Scientist: The target is a DUF4890 domain-containing protein from Flavobacteriaceae: MLGTQNVSAQSLSQNQDRPEVAAKTQLHELTNQLNLSGEQGRTIYRALVTREVSYRKSVETNGAKSTQVSSDNKNTDAVFYAEMKKILKPEQFKKWESSLKK

The starting minibinder is: MSPEVKAIIAAAEKLIKVMEDDSNKNEDKVFAKQMKISDELNEAMPKVDKKDRKILSEVASRYLDTYMAYMARMEAEKAAAAANQ

Colleague: All the structures and effects on binding here are computed predictions, not measurements.

Scientist: Does the binder's Gln34His mutant hold the target less or more avidly than the starting design?

Colleague: More avidly, by prediction, so it becomes the template for further mutations. On helix 2, both glutamine and histidine hydrogen-bond to target Tyr45 and rest against it, but the rigid ring may fit better. Binder Asn42 also gains a hydrogen bond to target Glu20, while binder Glu75 eases away from target Arg46.

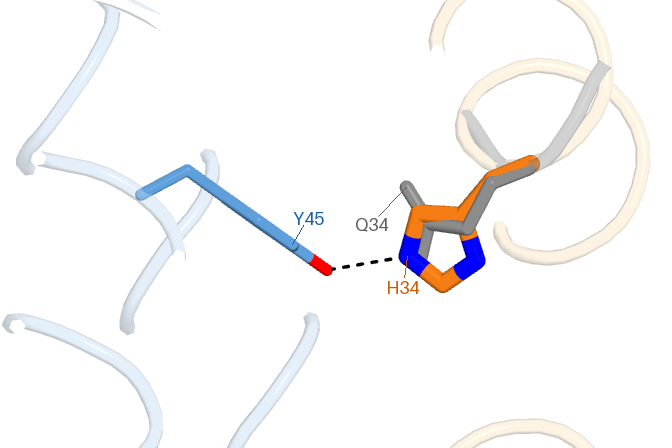
Gln34His beside target Tyr45, with the old side chain gray, the new one orange and target residues blue. Each close-up shows one of several predicted models, with close polar atoms joined by dashes; the discussion ignores those that don't recur across predictions.

Scientist: Is Leu64Phe with Glu75Asn a gain or a loss for binding?

Colleague: A large predicted loss, with no reliable placement of the binder. On helix 3, Leu64 nestles against target Glu20 and Val49, while Glu75 only grazes target Thr43 and Arg46. The bulkier ring may be the trouble, but this pair cannot separate the effects.

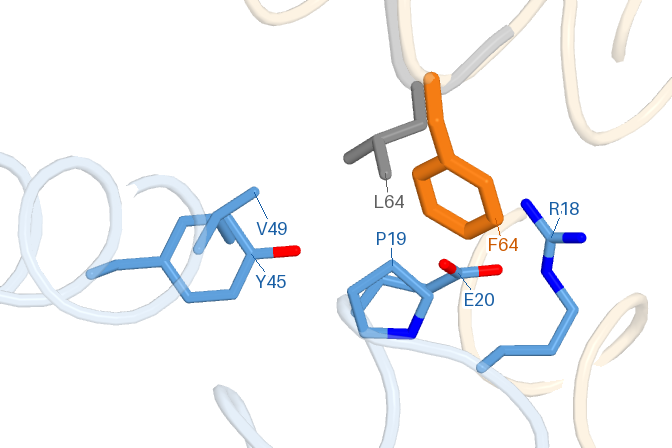
Leu64Phe overlaid on the earlier pose, with target Arg18, Pro19, Glu20, Tyr45 and Val49.

Scientist: Is Phe31Pro going to bind worse?

Colleague: Yes, far worse in the model, and the docking becomes uncertain. Phe31 lies against target Arg42 and Tyr45. Proline removes that broad aromatic surface and, lacking a backbone amide hydrogen, probably disrupts helix 2.

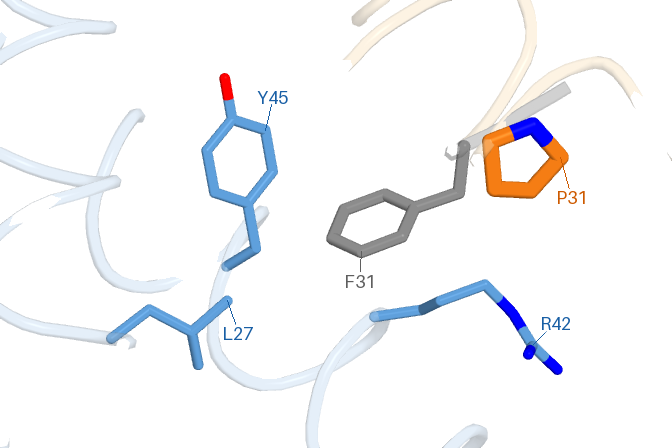
Phe31Pro overlaid on the earlier pose, with target Leu27, Arg42 and Tyr45.

Scientist: Does Tyr67Leu bind less or more avidly than the template?

Colleague: About equally, as computed, so tyrosine stays. It leans from helix 3 onto target Tyr45, which leucine hardly reaches. Some other contacts disappear too, but new backbone hydrogen bonds, linking binder Met35 to target Lys24 and binder Ala60 to target Arg18, may compensate.

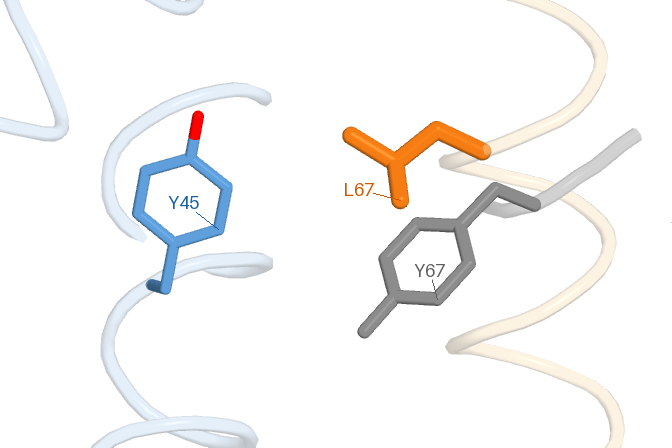
Tyr67Leu beside target Tyr45.

Scientist: Is Leu64Phe alone a gain or a loss?

Colleague: A large computed loss. Phenylalanine still meets target Glu20 and Val49, but the binder shifts, its Met68 leaving target Arg46 and its Met71 leaving target Arg42. The space seems to suit leucine better than a wide, flat ring.

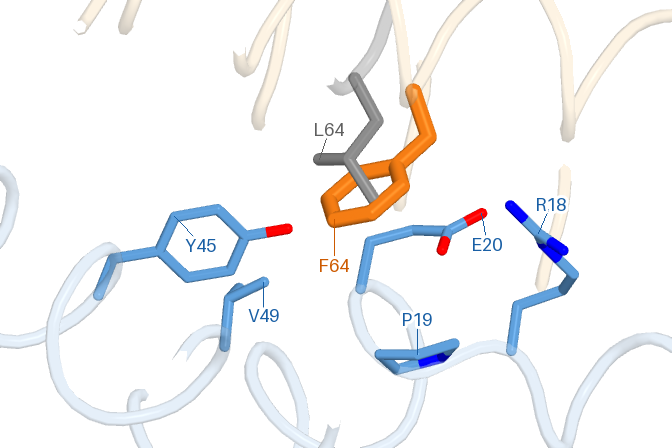
Leu64Phe among target Arg18, Pro19, Glu20, Tyr45 and Val49.

Scientist: Will Glu27Ala with Ser57Glu bind worse?

Colleague: No, it is predicted to bind better, and both mutations enter the template. Ala27, on helix 2, still touches target Arg42 despite giving up the salt bridge. Glu57, on helix 3, only brushes target Arg18, as serine does, though its negative charge may attract the arginine. Binder Glu75 also settles back against target Arg46. Neither mutation can take the credit alone.

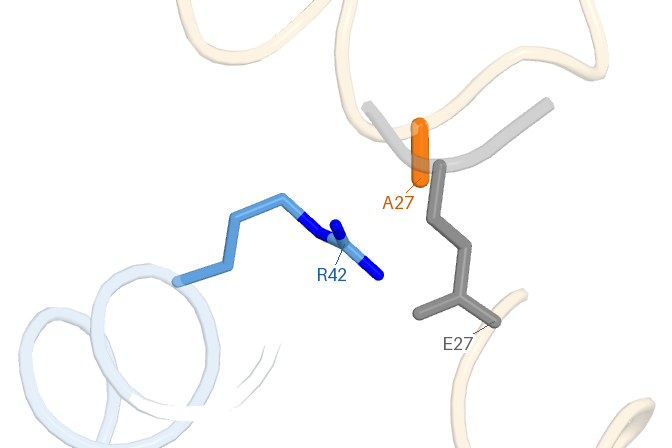
Glu27Ala beside target Arg42.

Scientist: Does Phe31Val with Leu64Lys bind less or more avidly?

Colleague: Far less avidly, the prediction says, leaving no trustworthy complex. Valine offers target Arg42 and Tyr45 less surface than phenylalanine, and lysine brings a charge toward the hydrophobic target Val49. Either could be responsible.

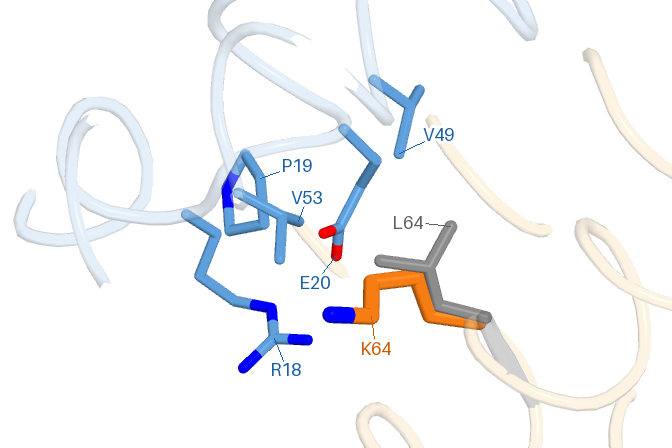
Leu64Lys overlaid on the earlier pose, with target Arg18, Pro19, Glu20, Val49 and Val53.

Scientist: And Asp28Tyr with Glu75His, gain or loss?

Colleague: A heavy predicted loss, with the binder's position unresolved. In the template, Asp28 on helix 2 forms a salt bridge with target Arg42, and Glu75 forms one with target Arg46. Removing both acids plausibly leaves that positive patch poorly matched.

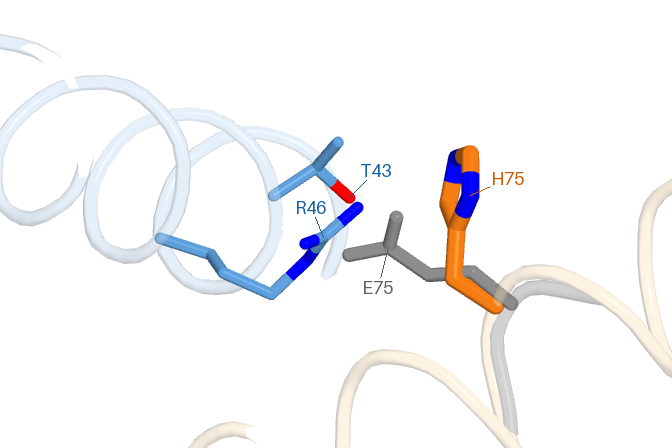
Glu75His overlaid on the earlier pose, with target Thr43 and Arg46.

Scientist: Is Ala60Leu with Glu75Asn going to bind worse?

Colleague: Yes, much worse by prediction. Ala60 on helix 3 sits against target Arg18, yet the larger leucine makes no consistent contact, and binder Ser61 loses its hydrogen bond to that arginine. Neutral Asn75 forfeits the salt bridge to target Arg46 and only skims the surface. Both mutations may contribute.

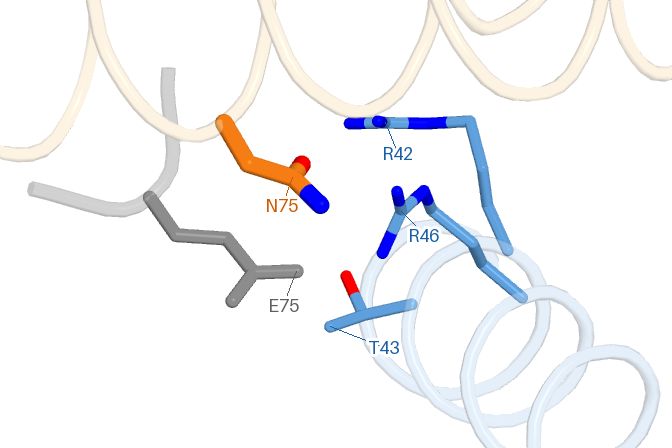
Glu75Asn near target Arg42, Thr43 and Arg46.

Scientist: Does Met71Val bind less or more avidly?

Colleague: About equally in the model, so the template is unchanged. Methionine reaches from helix 3 to target Arg42, whereas valine touches target Arg46, apparently an even trade.

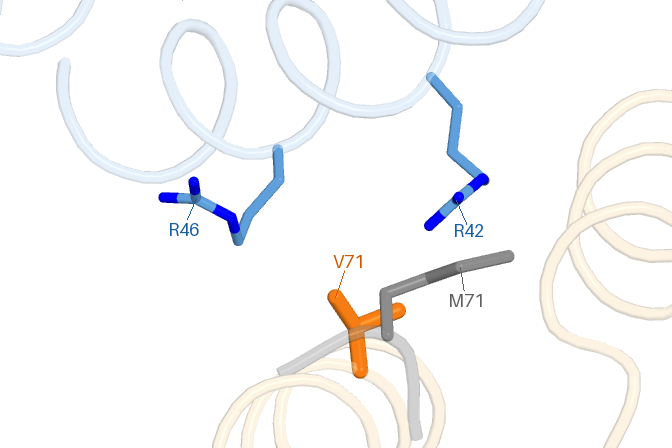
Met71Val with target Arg42 and Arg46.

Scientist: Would you call Arg53Leu a gain or a loss?

Colleague: Seemingly neither; it is a computed wash and is not kept. Neither side chain at this helix 3 position engages the target consistently, which probably explains the indifference.

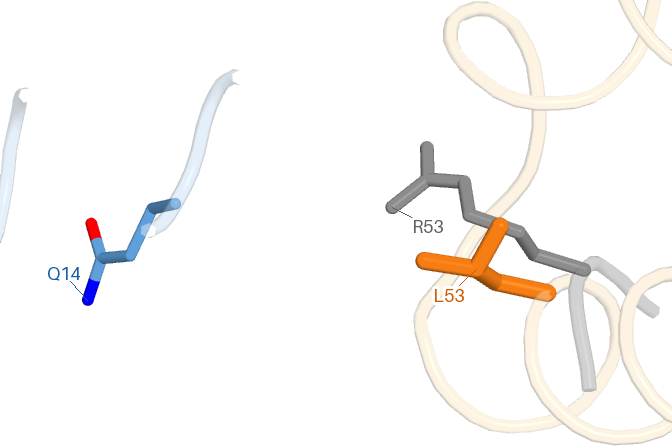
Arg53Leu with target Gln14.

Scientist: Will Glu57Arg bind worse?

Colleague: Yes, it is expected to. Arginine gains a salt bridge with target Asp17 and a hydrogen bond to the backbone of target Gln14. However, binder Ser61 lets go of target Arg18, and binder Asn42 of target Glu20 and Val21. A positive charge near that target arginine may unsettle more than the new contacts repay.

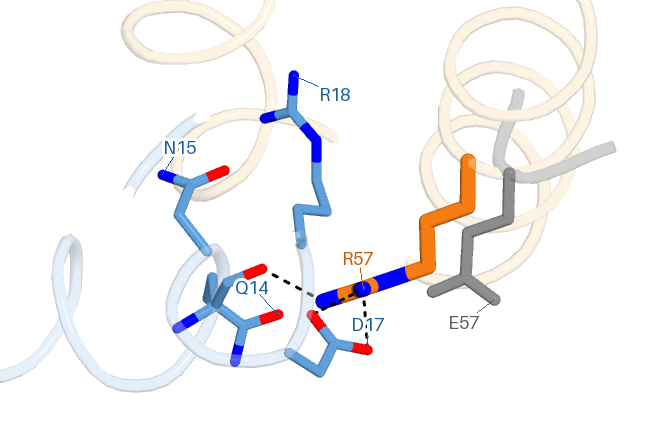
Glu57Arg with target Gln14, Asn15, Asp17 and Arg18.

Scientist: Does Asp28Leu with Lys78Arg bind less or more avidly?

Colleague: Far less avidly as modelled, and no dependable arrangement emerges. Leucine cannot replace the salt bridge from Asp28 to target Arg42. Lys78, on helix 3, pairs with target Glu39, and arginine at least preserves that positive charge.

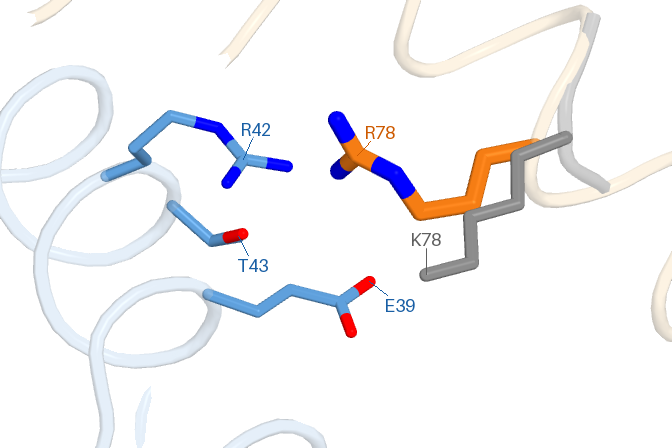
Lys78Arg overlaid on the earlier pose, with target Glu39, Arg42 and Thr43.

Scientist: Is Lys78Arg by itself a gain or a loss?

Colleague: Neither, by prediction, so lysine stays. Arginine keeps both the packing and the salt bridge with target Glu39. That points to Asp28Leu as the likely cause of the double mutant's decline.

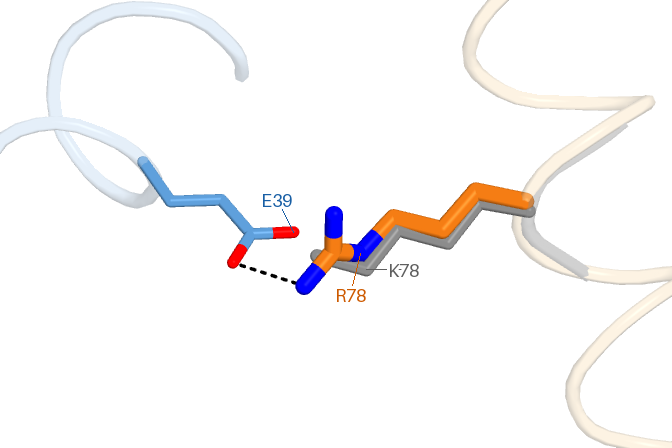
Lys78Arg beside target Glu39.

Scientist: Is Phe31Pro going to bind worse on the present template?

Colleague: Yes, again far worse in the prediction, without a credible docking. The mutations adopted since evidently cannot offset a missing ring against target Arg42 and Tyr45 and a probably distorted helix.

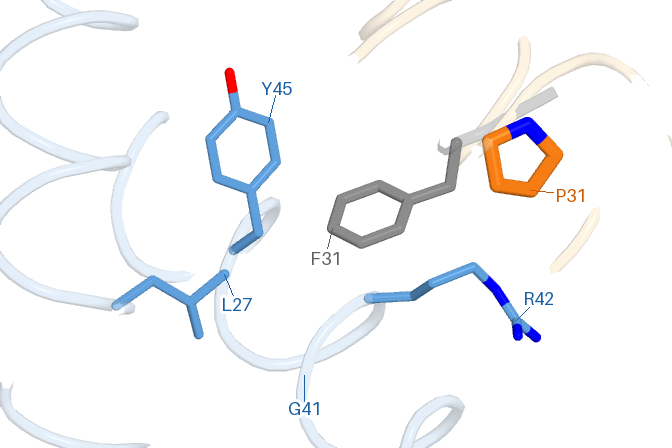
Phe31Pro overlaid on the earlier pose, with target Leu27, Gly41, Arg42 and Tyr45.

Scientist: Does Met71Gly bind less or more avidly?

Colleague: More avidly, as computed, and it joins the template. Glycine gives up methionine's contact with target Arg42 and scarcely meets target Arg46, which now lies against binder Tyr67 instead of binder Glu75. Removing the side chain may make room for that rearrangement, but glycine usually destabilizes helices, and the contacts do not fully explain the gain.

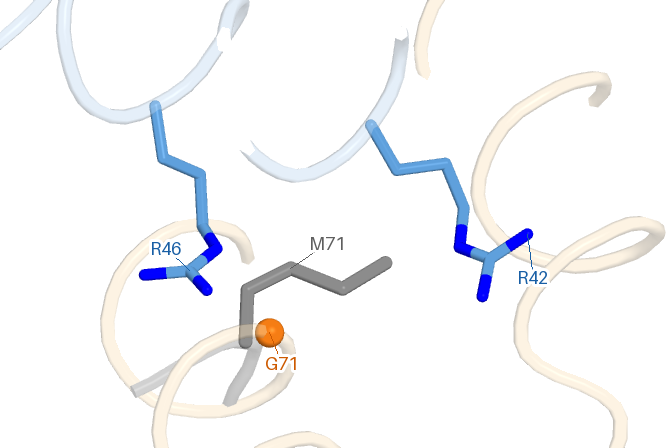
Met71Gly with target Arg42 and Arg46.

Scientist: Is Met35Ala with Asp39Glu a gain or a loss?

Colleague: A large modelled loss, leaving the binding mode unclear. On helix 2, Met35 spans target Lys24 and Tyr45, while Asp39 makes a salt bridge to the same lysine. Alanine removes packing surface, and the longer acid may misplace its charge, but their shares are unknown.

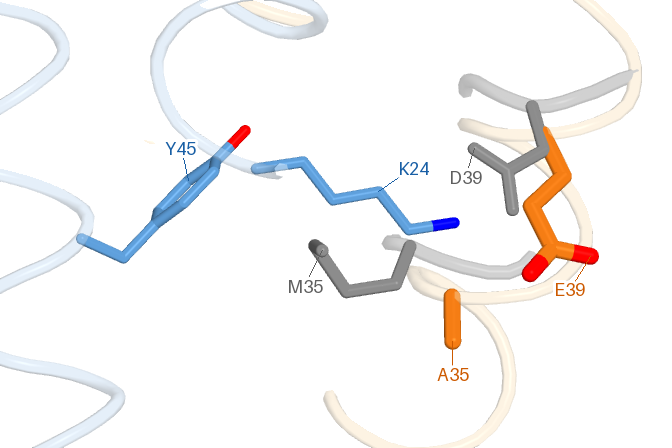
Met35Ala and Asp39Glu overlaid on the earlier pose, with target Lys24 and Tyr45.

Scientist: Will Leu64Phe bind worse now that the template carries Gly71?

Colleague: Yes, still far worse by prediction. The ring retains leucine's partners, target Glu20 and Val49, but target Arg18 loses its contact with binder Met45 and the salt bridge it now has with binder Glu57. Once more, extra bulk appears to disturb other contacts.

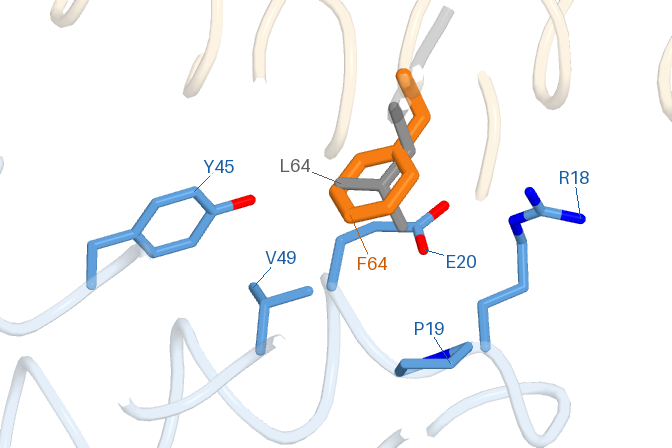
Leu64Phe with target Arg18, Pro19, Glu20, Tyr45 and Val49.

Scientist: Does His34Met bind less or more avidly?

Colleague: Far less avidly in the model. Methionine loses both the hydrogen bond and the packing with target Tyr45, and merely brushes target Leu27. Binder Asn42 and Glu57 also lose their respective bonds to target Glu20 and Arg18. Since glutamine and histidine both hydrogen-bond to the tyrosine, that ability seems important here.

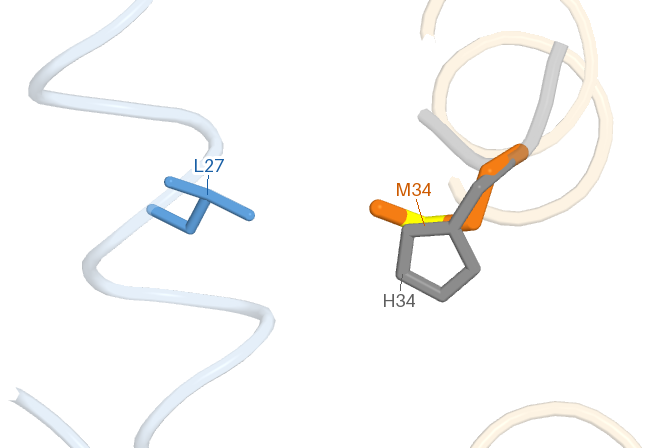
His34Met near target Leu27, with the old binder overlaid on the new pose.

Scientist: Which design comes out best overall?

Colleague: The one carrying Glu27Ala, Gln34His, Ser57Glu and Met71Gly. It has a confidently modelled interface and is predicted to bind far better than the start. Its sequence is: MSPEVKAIIAAAEKLIKVMEDDSNKNADKVFAKHMKISDELNEAMPKVDKKDRKILEEVASRYLDTYMAYGARMEAEKAAAAANQ

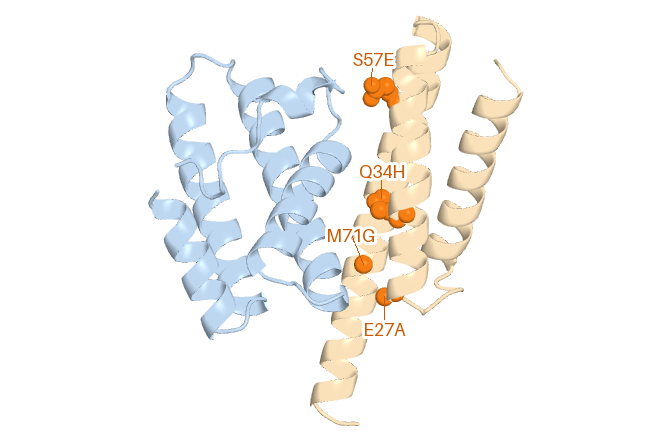
The final complex, with the target pale blue, the binder pale orange and side chains that differ from the start as orange spheres.

Scientist: What does this target want from a binder?

Colleague: The predictions favor a snug center around target Tyr45, built from the binder's aromatic Phe31, hydrogen-bonding His34 and hydrophobic Met35, with binder Leu64 and Met68 covering target Val49.

Around it, they favor complementary charges: binder Asp28 for target Arg42, binder Asp39 for target Lys24, binder Glu57 for target Arg18, and lysine or arginine at binder position 78 for target Glu39. The binder's Asn42, Ser61 and Glu75 add hydrogen bonds. Small residues serve at binder positions 27, 60 and 71, though only Gly71 is assessed on its own, and positions 53 and 67 tolerate leucine.

In the binder, the predictions argue against proline at 31, methionine at 34, phenylalanine at 64, arginine at 57 and, most likely, removing the acid at 28.